Interviewer: What surface does this minibinder cover?

Designer: A patch of helices and adjoining loops on endoribonuclease YbeY from Nitrosomonadales. All structures and binding changes here are computed, not measured.

Interviewer: The target sequence is: MIRVHIQDVINKKNALTGPVCKKIFSSVWKKDAEITVRITAASESQELNHHYRNQNKPTNILSFNIESNKSLIGDLVLCHDIVKKEAKAQNKKIKDHYIHLVLHGFLHLMGHDHINEKDRLIMEKIEIKTLKLFNIQNPYISHD

The 63-residue starting binder is: MIKLKKIFEEDYPNFYLKAYLVEIDGKEYVMVIVYEKGEKEVYLSPDVPEKYREKLYKKGLEQ

Predicted complex (target, then binder):
């Protein structure tokens, strides 16, 4: 069973709801999970990115794995301003960009990464196939 | 001359995915195979030399 907790710290209207995230996560995960999805401002994103990744700037999404033995427990922290800016720059609906990023972050919680080219190609194909279920275009067309 | 090694395999709710490391003359490439509803799709990393692509597609379809 997948449980999702939404924390909209900036109190902004956004596309990510508990049911939407649960549908996304259940498309790639068959086991138990408890995921907090936090939507926050650039200041908190920057502080977390600085503290945990030593990069003193906001970022679109951060993934924090708490447990991955029998149940996947973790936090996904999205920076609304960066997500909005990226969606506009890429000529995407904000909703679609949110869905892609939250899927991307969840795959990281599952243990996927893209440190090397080979792992990146695998992760991207998982994302492309999964996003198709949500009628979202391949977000990596410009990379290919 | 072409060596294949399975490096990833996962059964997702809506598709099944395998990935292979492809070694050609000391260089490494990736082949990803996706199985969905009785269909099989083969993807090769874009830098695979053209002369090997058809052979690798056929090998992927055999997996």
């Amino acid at each position: 069973m997948i449980r999702v907790h939404i924390q909209d710290v900036i109190n902004k209207k956004n596309a990510l709801t508990g049911p939407v995230c649960k549908k996304i996560f259940s498309s790639v995960w068959k086991k138990d999970a408890e995921i907090t999805v936090r939507i926050t401002a650039a200041s908190e994103s920057q502080e977390l990115n600085h503290h945990y990744r030593n990069q003193n700037k906001p970022t679109n999404i951060l993934s924090f794995n708490i447990e991955s033995n029998k149940s996947l427990i973790g936090d996904l922290v999205l920076c609304h301003d960066i997500v909005k800016k990226e969606a506009k720059a890429q000529n995407k609906k904000i909703k679609d960009h949110y869905i892609h990023l939250v899927l991307h972050g969840f795959l990281h919680l599952m243990g996927h990464d893209h440190i090397n080219e080979k792992d990146r190609l695998i992760m991207e194909k998982i994302e492309i196939k999964t996003l198709k279920l949500f009628n979202i275009q391949n977000p990596y067309i410009s990379h290919d | 001359m072409i060596k294949l090694k399975k490096i990833f395999e996962e059964d997702y709710p809506n598709f099944y995915l395998k990935a292979y490391l492809v070694e050609i003359d000391g260089k490494e490439y990736v082949m990803v195979i996706v199985y969905e509803k009785g269909e099989k799709e083969v993807y090769l990393s874009p830098d695979v030399p053209e002369k090997y692509r058809e052979k690798l597609y056929k090998k992927g379809l055999e997996q």

Each variant is compared with the parent sequence, the best design so far. What is the verdict on binder swap Y12→F: tighter, looser or the same?

Designer: Tighter, the predictions say, and it is carried forward. The starting binder cannot be placed reliably on the target, whereas F12, on the first strand, rests against target V28 and I126. Shedding the hydroxyl probably suits these nonpolar neighbours.

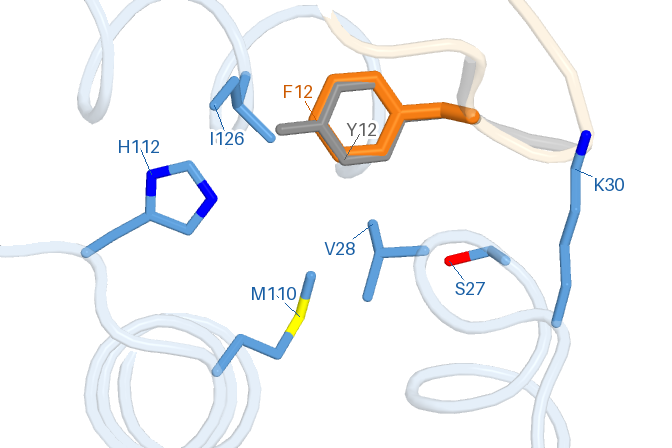
Y12→F, with the old side chain gray, the new one orange, and target residues, including V28 and I126, blue. Dashes in these pictures mark polar contacts in a single prediction; a bond that most other predictions lack is treated as absent in the text.

Interviewer: Should F12→I/E36→G be avoided?

Designer: Yes, predicted binding drops sharply, and no reliable placement remains. The pair removes both the ring against target V28 and I126 and a third-strand salt bridge to target K129. Either loss could be responsible.

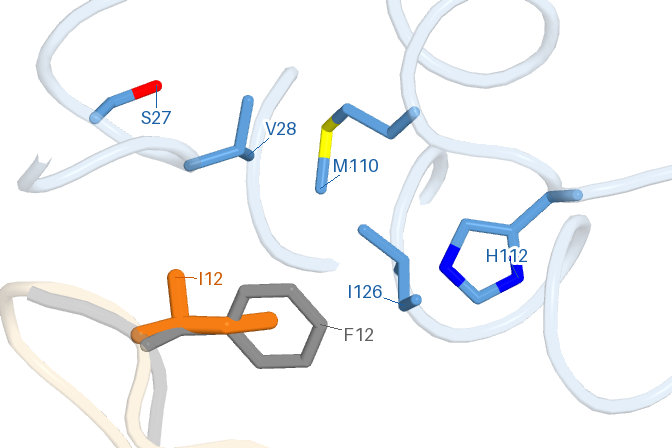
F12→I, with target V28, M110 and I126.

Interviewer: Would you expect D11→P to bind less well than the parent sequence?

Designer: Yes, far weaker binding is expected, again without a dependable pose. On the first strand, D11 holds target K30 through a salt bridge and a backbone hydrogen bond. Proline removes the charge and may also distort the strand.

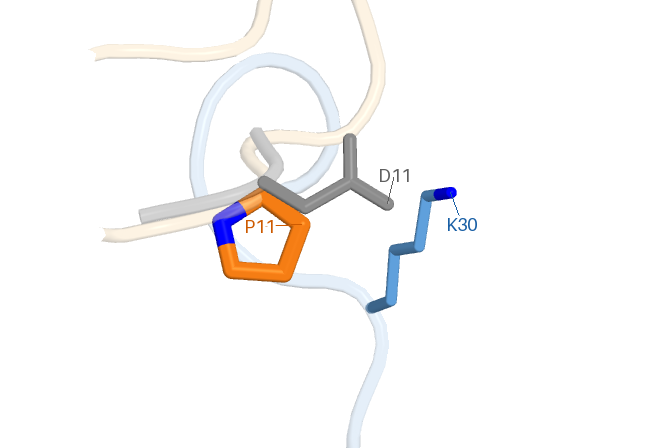
D11→P, with target K30.

Interviewer: What does N14→H/L17→M do to the interaction?

Designer: It tightens the modelled interaction, and both swaps stay. In the binder's loop, H14 keeps asparagine's contact with target L133 and adds S27. On the second strand, leucine only grazes target I122, K125 and I126, while flexible methionine settles against the last two. Binder E41 loses its salt bridge to target K129. Better packing may outweigh that, though neither swap can be credited alone.

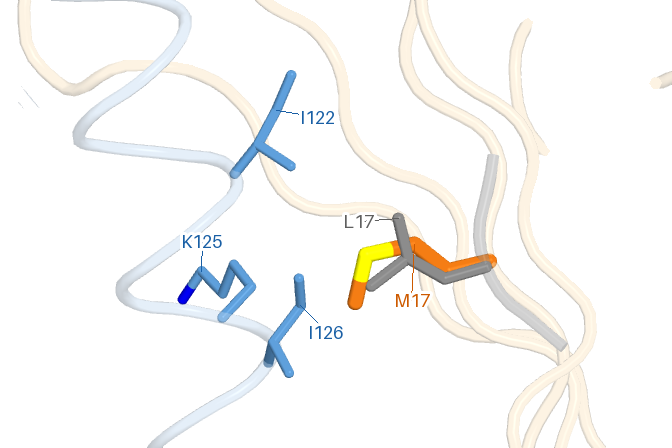
L17→M, with target I122, K125 and I126.

Interviewer: Is F8→M an improvement or a regression?

Designer: Neither; predicted binding is on par, so F8 stays. Its first-strand ring lies against target H112 and I122, whereas methionine merely brushes those and I126. A new hydrogen bond from binder E10 to target H112 may compensate.

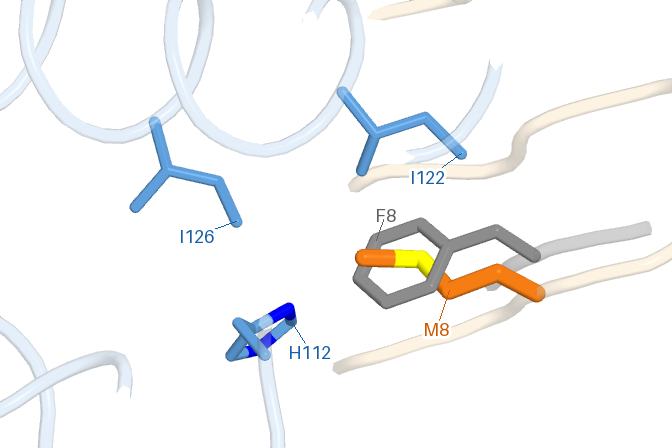
F8→M, with target H112, I122 and I126.

Interviewer: What do you predict for target engagement with D11→Y?

Designer: Weaker engagement is predicted. Tyrosine only skims target K30, giving up both the salt bridge and the backbone hydrogen bond. A neutral ring seems a poor substitute for an acid beside this lysine.

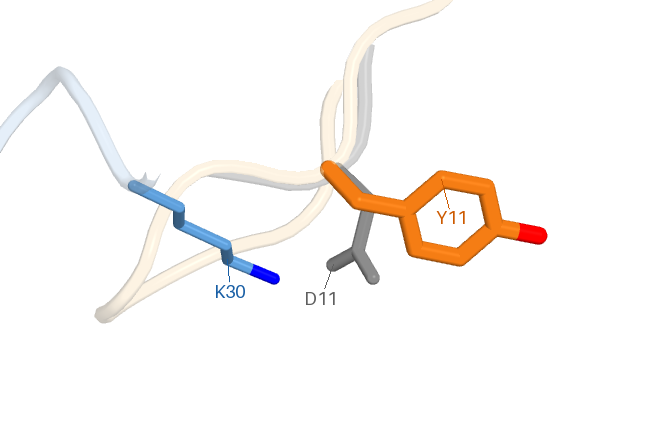
D11→Y, with target K30.

Interviewer: And P13→Y/M17→E: tighter, looser or the same?

Designer: Looser, by prediction. Loop residue P13 touches target S27, V28 and K30; tyrosine keeps only K30, and binder D11 loses its salt bridge. Glutamate hardly reaches target K125 and I126, where methionine packs. New contacts from binder H14 to target T130 and binder V32 to target L121 apparently fall short. The swaps' effects cannot be separated.

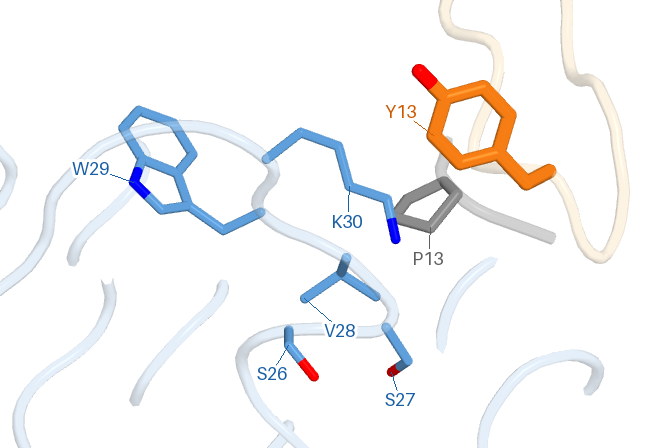
P13→Y, with target S27, V28 and K30.

Interviewer: Is D11→W one to avoid?

Designer: Yes, computed binding drops. Tryptophan preserves the backbone hydrogen bond to target K30 but loses the salt bridge, while binder E41 regains its bridge to target K129. Every replacement for D11 removes the negative charge, which suggests that charge matters.

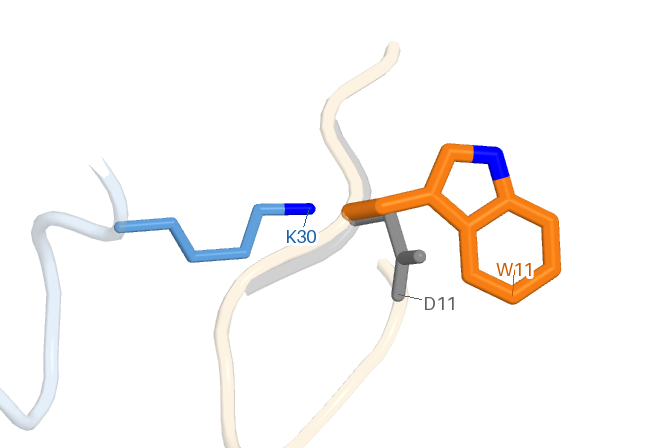
D11→W, with target K30.

Interviewer: Is Y43→D expected to bind less well than the parent sequence?

Designer: No, better binding is predicted, and this becomes the parent sequence. On the fourth strand, tyrosine leans on target K125; aspartate forms a salt bridge with it instead. Binder E41 also bridges to that lysine, binder V34 packs against it, and binder M17 reaches target I122. Matching the lysine's charge plausibly drives the gain.

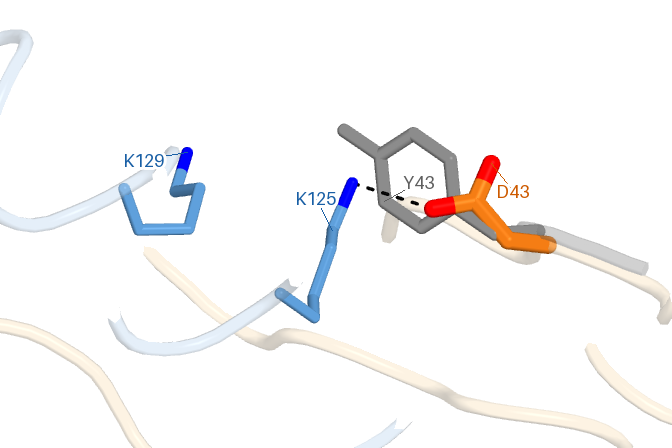
Y43→D, with target K125 and K129.

Interviewer: How does F12→W affect the interaction?

Designer: It greatly loosens the predicted interaction. Tryptophan still contacts target V28 and I126, even hydrogen bonding to the V28 backbone. But despite other gains, binder D11 loses its salt bridge, and binder I7 and P13 lose target K118 and S27, respectively. The larger ring may displace its neighbours.

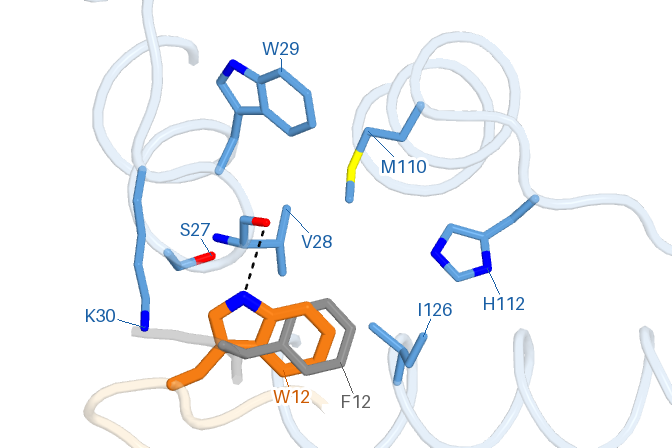
F12→W, with target V28, K30 and I126.

Interviewer: Is the reversal F12→Y now an improvement or a regression?

Designer: A predicted regression. Both rings meet target V28 and I126, and binder H14 gains contacts with target S27 and T130, so the contacts don't explain it. Burying a hydroxyl among nonpolar groups may carry a cost.

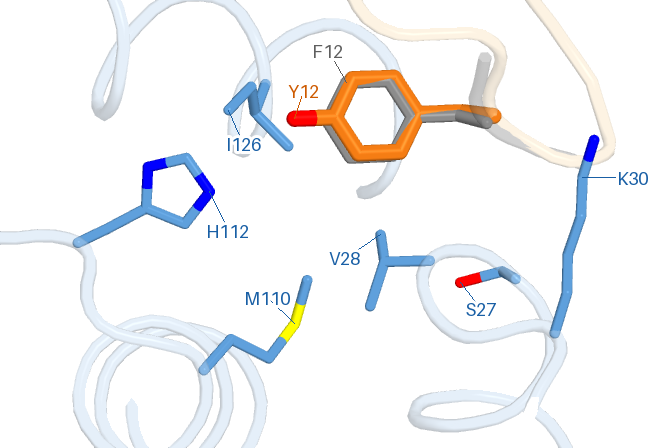
F12→Y, with target V28, H112 and I126.

Interviewer: What consequence do you predict for P13→E?

Designer: Engagement is expected to weaken. Glutamate touches target S27 and makes a backbone-to-backbone hydrogen bond with it, but lacks proline's contacts with target V28 and K30. Binder H14 also loses target S27. Proline's rigidity may hold this loop in a useful shape.

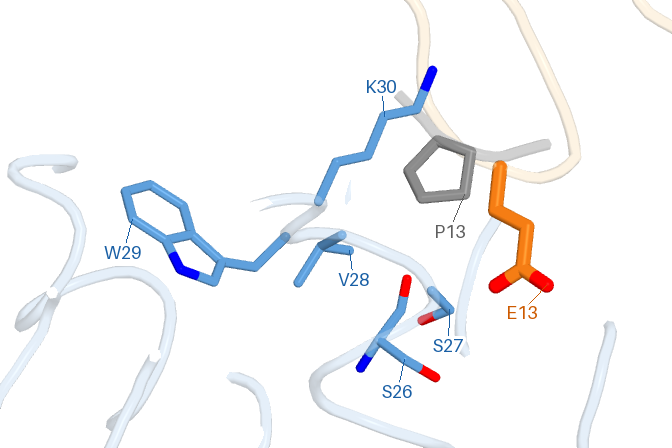
P13→E, with target S27, V28 and K30.

Interviewer: Your verdict on E36→R?

Designer: Looser in the model. Glutamate's salt bridge to target K129 disappears, and arginine puts a positive charge near target K132, likely trading attraction for repulsion.

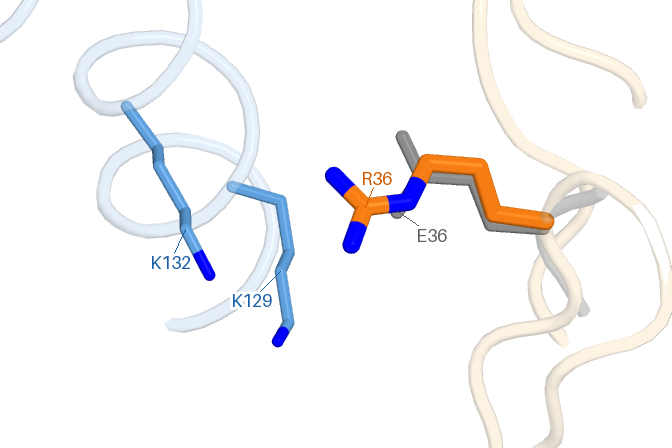
E36→R, with target K129 and K132.

Interviewer: Should V30→L/V32→I be avoided?

Designer: No, the pair boosts predicted binding and is carried forward. On the binder's third strand, L30 keeps valine's contacts with target K118 and L121, I32 keeps target K125, and both now reach target I122. Binder L21 takes over from I7 against target K118. The slightly larger side chains seem to fill space better, though their separate contributions are unknown.

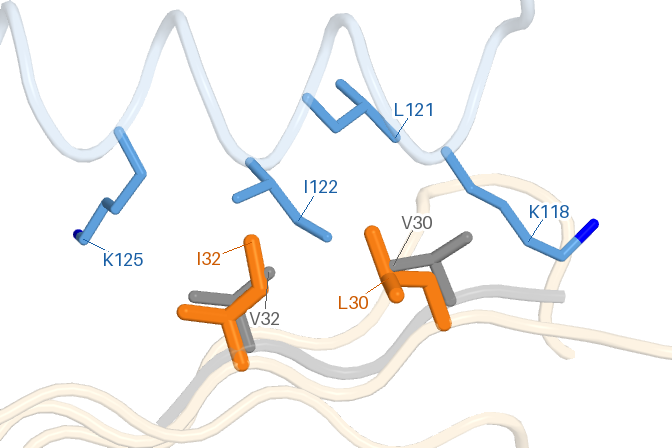
V30→L/V32→I, with target K118, L121, I122 and K125.

Interviewer: Would you expect F12→I/I32→W to bind less well than the parent sequence?

Designer: Yes, much weaker binding is expected. I12 still touches target V28 and I126, while W32 keeps target K125 but trades I122 for L121. Binder M17 and L30 also lose target I122, and binder D11 loses its backbone hydrogen bond, although contacts form elsewhere. Tryptophan's bulk may disturb the packing, but the missing ring at position 12 could matter too.

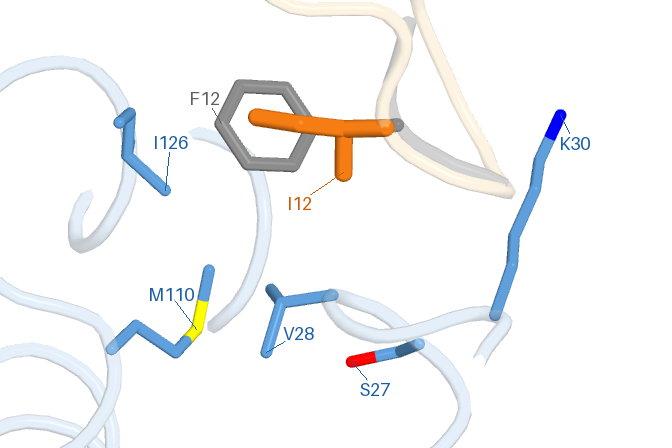
F12→I, with target V28, K30 and I126.

Interviewer: What does V34→Y do?

Designer: It loosens the computed interaction. Third-strand valine contacts target K125 and K129; tyrosine retains only K129. Binder M17 and E41 lose their hold on target K125, and binder I32 loses target I122, despite gains around the first strand and loop. The ring may be too bulky here.

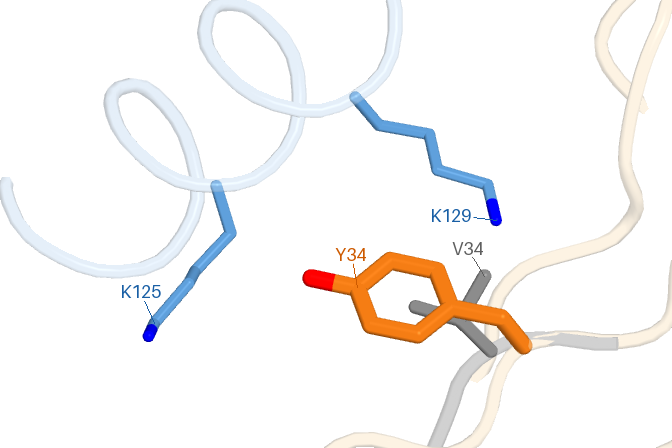
V34→Y, with target K125 and K129.

Interviewer: Which design comes out best?

Designer: The one carrying Y12→F/N14→H/L17→M/V30→L/V32→I/Y43→D. It is predicted to bind far better than the start, with a confidently modelled interface.

Its sequence is: MIKLKKIFEEDFPHFYMKAYLVEIDGKEYLMIIVYEKGEKEVDLSPDVPEKYREKLYKKGLEQ

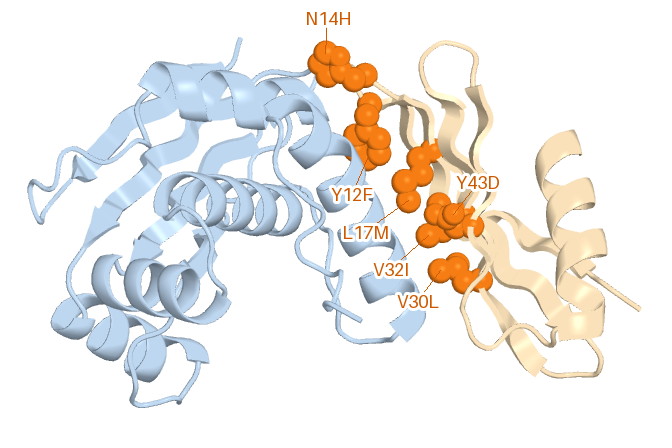
The final complex, with the target pale blue, the binder pale orange, and side chains that differ from the start as orange spheres.

Interviewer: So what does this target want from a binder?

Designer: The predictions favor a closely fitted nonpolar centre edged with acids. Binder F12 suits target V28 and I126, while binder M17, L30 and I32 gather around target I122. Binder position 8 accepts phenylalanine or methionine, and compact V34 fits against target K125 and K129. In the binder's loop, P13 and H14 cover the area around target S27.

The favored acids meet target lysines: binder D11 pairs with K30, E36 with K129, D43 with K125, and E41 with both K125 and K129. The predictions argue against removing the charge at binder position 11, reversing it at 36, replacing P13, or putting tyrosine or tryptophan at 12. Bulky rings also look unfavorable at 34 and, less certainly, at 32.